# Fitting a helical minibinder to a putative cysteine synthase

The binder covered a largely helical patch on a putative cysteine synthase from Sinorhizobium fredii. Exposed hydrophobic side chains on this surface lay between an acidic helix and a loop rich in proline and glycine.

Target sequence: MLHTTVTQLIGQTPVMSIDVPGRNATLVLKIEKNNPGGSMKDRMARSMVIAALQDGRLPPGGTIVESSSGNTGTGLALAALEFGLRFIAVVDHHAAPDKIRMMRALGAEIRYVEGDFREDEVAVVERQRLAAQLGAQLPGALFMNQSDNPANPEGYTGLVDELVAQLPDGIDAFVGCVGTGGSMTGISQRLKRNNPAVRTIAVEPAGSIVFGKPGHPYYQSGTGTPAGDEVGKVLDYGCIDEGVQVTDTQAFETARYIARRKGLLVGGSTGGAIYKALEFIGAGKLTGTVVTTVADGGEKYLGTIFDEEWMAKRRLLDPAIAAQLDGWLFGKARAA

Starting binder, 116 residues: SPEELFRQAYKYLLMGRFEEALKRLEEVVKENPDHPRALYNIALVHFWQGNTEKSIETFEEAIEVDPSNVLYWAWLAFLLYRTGRPEEAEKVLEEGLQRFPESERLKELLERLKKE

Every structure and outcome here comes from computational prediction rather than measurement, and real binding may differ.

At the start, the binder's first helix laid L14 and M15 against the target around S47, E154 and T157. From helix 3, Y40 and N41 hydrogen-bonded to target L53 and Q54, while W48 covered target I50, L53 and F83. Helix 5 gathered A74, W75 and F78 around target P60.

## 1. E61R/L71F/E90R

Predicted affinity fell slightly. In helix 5, L71 had only grazed the target's G56, P59 and P60, and phenylalanine settled more firmly against G56 and P59. However, binder Y40 lost its packing against target Q54, which may have offset that. Binder positions 61 and 90, in helices 4 and 6, made no lasting target contact as glutamate or arginine.

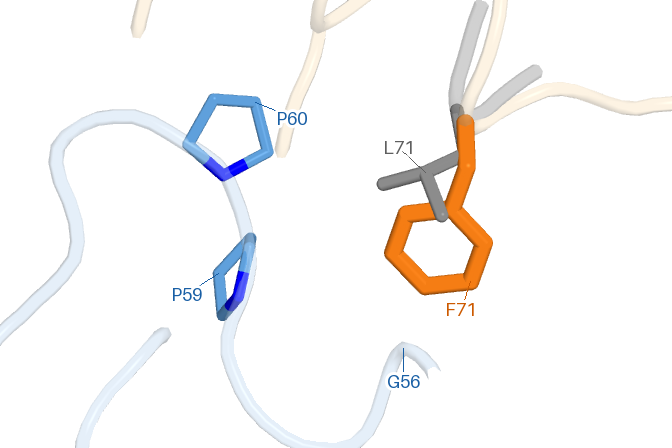
L71F near target G56, P59 and P60, with the old side chain gray, the new one orange and target residues blue. Here and below, any dashes link polar atoms that lie close in one sampled model; the discussion ignores those that don't recur across predictions.

## 2. Y10W/E61R/E90R

This variant underperformed the starting design in silico. Tryptophan in helix 1 lay against target Q54 as tyrosine had, but binder L14, N41 and F47 lost packing with target S47, Q54 and F83, respectively. The larger ring may have disturbed how the binder sat.

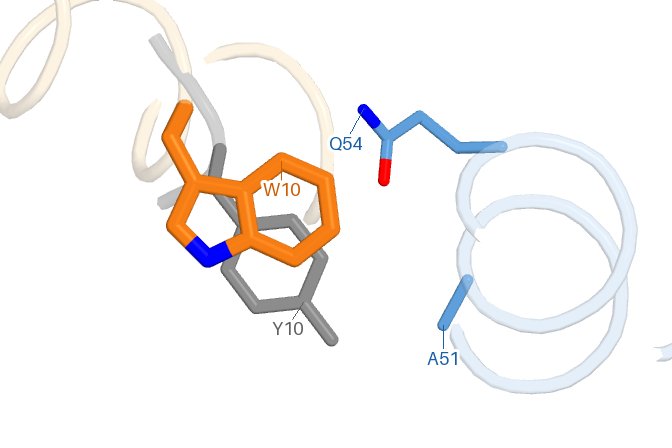
Y10W beside target A51 and Q54.

## 3. Q49L/E61R/E90R

Computed binding went down slightly. Q49, in helix 3, had made a backbone hydrogen bond to target T4, whereas leucine merely brushed target Q8. Binder F47 also came away from target F83. Leucine offers the same backbone groups, so the lost bond suggests a local shift.

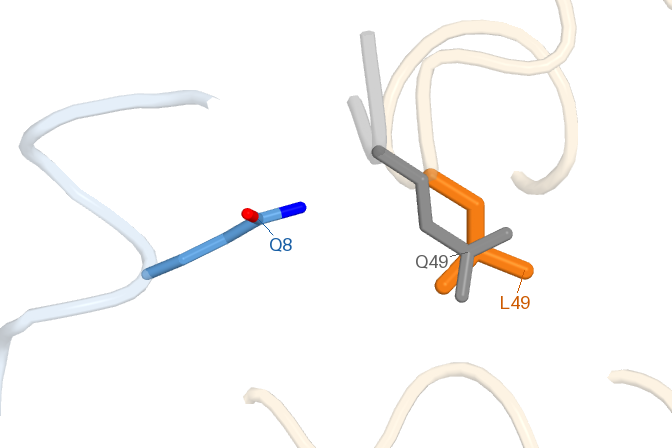
Q49L with target Q8.

## 4. L14I/E61R/E90R

Predicted affinity rose slightly, and all three substitutions entered the baseline. Isoleucine, which branches closer to the backbone, kept leucine's contacts with target S47 and E154 but gave up A51. The arginines again stayed off the target, so the contacts did not explain the gain.

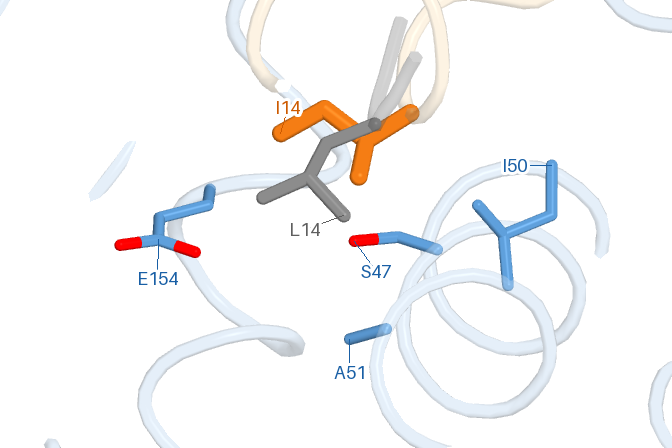
L14I among target S47, I50, A51 and E154.

## 5. I14L/R82K

The pair was predicted to destabilize the complex slightly. Leucine added target I50 and A51 to its neighbors, and binder R105 gained a hydrogen bond to the target's G56 backbone. In helix 5, the shorter lysine lost R82's glancing contact with target L81, E82 and G84, a possible but unproven cost.

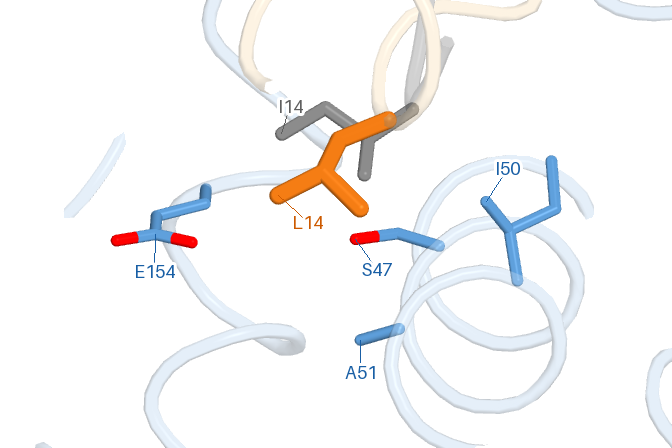
I14L with target S47, I50, A51 and E154.

## 6. K11Q/I14L

Computed binding was essentially unchanged, and the baseline kept I14. Neither residue at binder position 11, in helix 1, engaged the target steadily. Leucine regained target A51, while binder R112 lost its hydrogen bond to the target's G61 backbone.

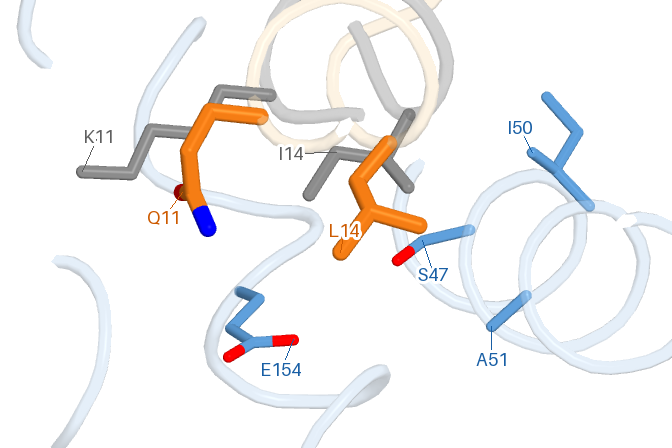
K11Q/I14L, shown with target S47, I50, A51 and E154.

## 7. I14M

Methionine left predicted affinity about level and was not retained. Its flexible chain reached target I50 and A51 as well as S47 and E154, and binder Y10 also met target E154. Extra packing here apparently offered little.

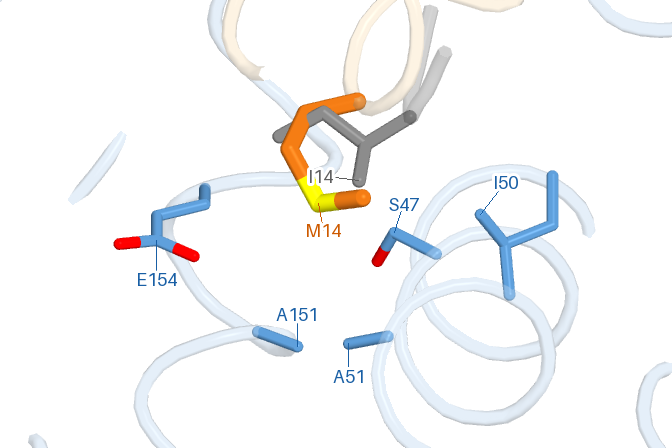
I14M amid target S47, I50, A51, A151 and E154.

## 8. I14L/R37Y

Predicted affinity was lower than the baseline's. Leucine again picked up target A51, and Y37 in helix 3 hydrogen-bonded to target Q54, whereas R37 had had no stable target partner. These added contacts did not account for the loss. I14L had been tolerated alongside K11Q, which casts suspicion on the tyrosine, although it was never tested alone.

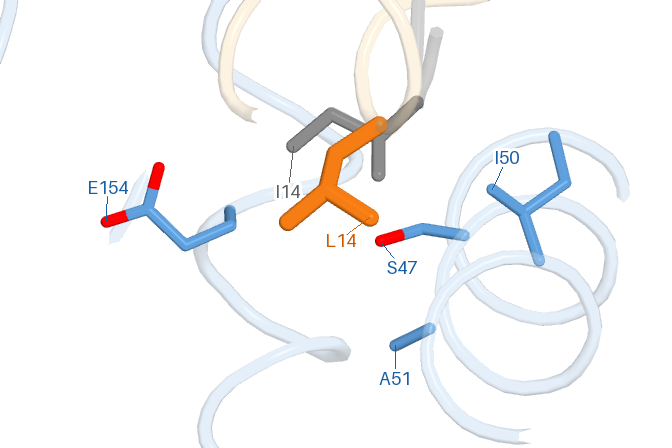
I14L facing target S47, I50, A51 and E154.

## 9. M15R/T52D/A74L/Y81H/L109Y

Together these slightly outperformed the baseline in silico, and all were carried forward. R15 kept methionine's backbone hydrogen bond to target R46 and its packing against G158. It also hydrogen-bonded to target T157 and formed a salt bridge with D161, though it approached the like charge of target R190.

L74 put a larger hydrophobic group against target P60, while binder positions 52, 81 and 109 remained outside the interface. Elsewhere, binder Y40 and R105 gained hydrogen bonds to the target backbone at Q54 and G56, binder L44 met target Q54, and binder F78 left target G84. No single substitution could be credited.

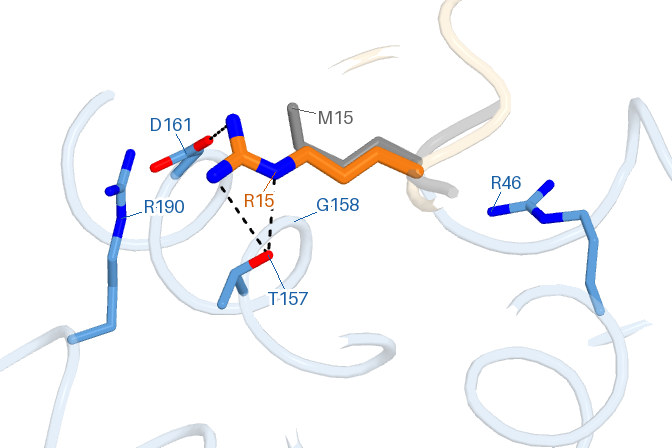
M15R with target R46, T157, G158, D161 and R190.

## 10. R15M

This reversion made no appreciable difference to computed binding, so R15 stayed. Methionine preserved the backbone bond to target R46 and lay against T157 and G158, losing both the salt bridge and the nearby like charge. Attraction and repulsion may have roughly cancelled for arginine, and the previous gain probably owed more to the other substitutions.

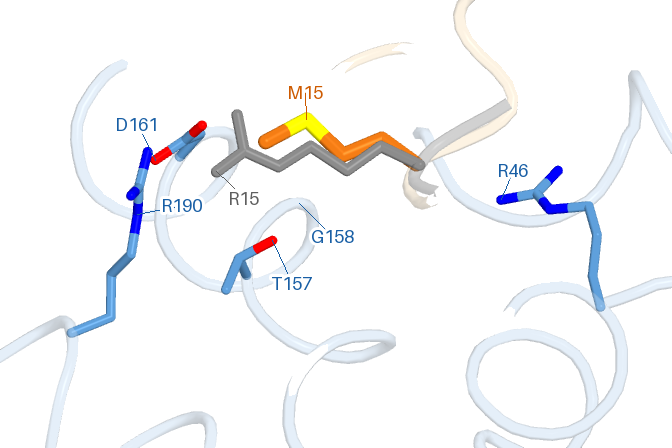
R15M beside target R46, T157, G158, D161 and R190.

## 11. I14R/E19Y/L44Q

A slight fall in predicted affinity followed. R14 left target S47, rested against A51, hydrogen-bonded to Q54 and formed a salt bridge with E154. In helix 3, L44Q traded packing against target Q54 for a hydrogen bond to the L53 backbone, while binder Y40 lost its own bond there. Binder position 19, in helix 2, stayed clear of the target.

Binder R17 gained a salt bridge with target D161, but binder K11 came near the positive target R190. The new polar contacts perhaps failed to repay the cost of shedding water.

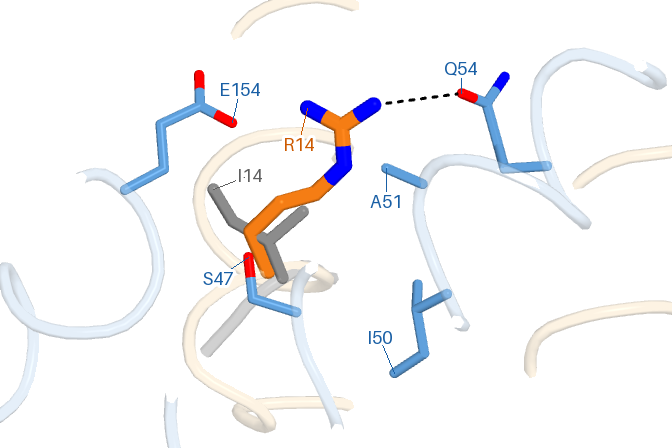
I14R among target S47, I50, A51, Q54 and E154.

## 12. I14L/W48F/F78W

This combination was predicted to stabilize the complex and became the baseline. L14 added target I50 and A51 to its contacts. F48 covered the same hydrophobic target residues as tryptophan, I50, L53 and F83, with a smaller, wholly nonpolar ring. The broader W78 kept target P60 and G61 and extended to G84.

Binder Y10 lost contact with target A51, and binder R112 lost its bond to target G61. A better overall fit of nonpolar surfaces plausibly outweighed these losses.

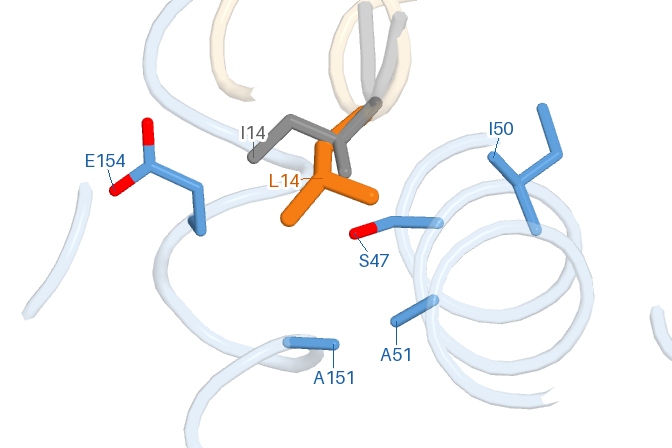
I14L against target S47, I50, A51, A151 and E154.

## 13. L14T

Computed binding held about steady, and L14 was kept. Threonine gave up target I50 and A51 but still touched S47 and E154, adding a hydrogen bond to the latter. Binder Y10 shifted from target Q54 to A51. This partly polar site seemed to accept a small hydroxyl-bearing residue as readily as leucine.

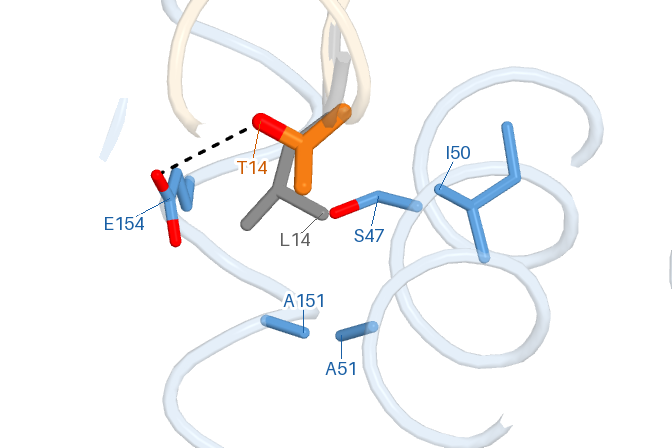
L14T near target S47, I50, A51, A151 and E154.

## 14. W78H

With histidine, predicted affinity was about the same, leaving the baseline in place. The smaller ring held target P60 but not G61 or G84, while binder R82 and R112 gained hydrogen bonds to the target backbone at E82 and G61. Either those bonds compensated or tryptophan's extra reach mattered little. That left W48F a plausible, though never isolated, source of the gain in variant 12.

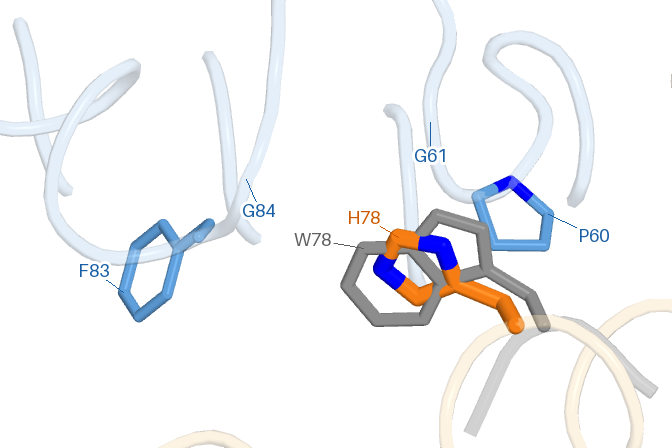
W78H with target P60, G61, F83 and G84.

## The final design and what the target favors

Variant 12 was the best overall, with predicted affinity far higher than at the start. It carried M15R/W48F/T52D/E61R/A74L/F78W/Y81H/E90R/L109Y, and its interface was modelled with confidence.

Final sequence: SPEELFRQAYKYLLRGRFEEALKRLEEVVKENPDHPRALYNIALVHFFQGNDEKSIETFERAIEVDPSNVLYWLWLAWLLHRTGRPEEARKVLEEGLQRFPESERLKEYLERLKKE

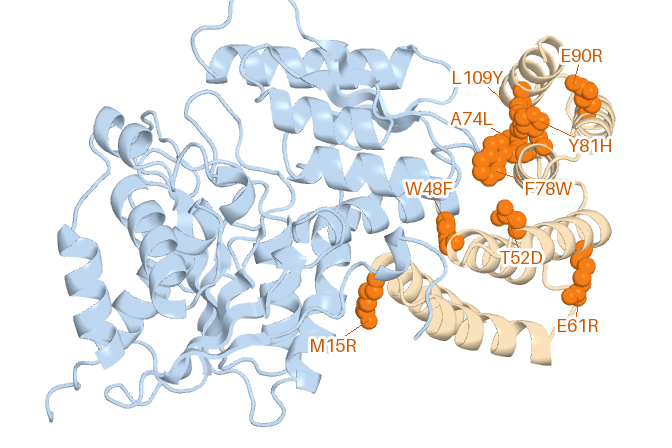
The final complex, with the target pale blue, the binder pale orange and side chains that differ from the start as orange spheres.

The predictions favored a binder with a hydrophobic center: F18, F47 and F48 over the target's I50, L53 and F83 patch, and L74, W75 and a ring at position 78 around target P60. Around it, binder Y40, N41, Q49 and R105 supplied hydrogen bonds, largely involving backbone, and R17 paired with target D161. Binder position 14 accepted uncharged leucine, isoleucine, methionine or threonine, position 15 methionine or arginine, and position 78 tryptophan or histidine.

The predictions tended to disfavor more bulk or new polar partners around target Q54, as in the variants carrying Y10W, R37Y or I14R/L44Q. Variants with Q49L, L71F or R82K also slipped slightly, although all these substitutions came with others. An added hydrogen bond or salt bridge was no reliable sign of higher predicted affinity.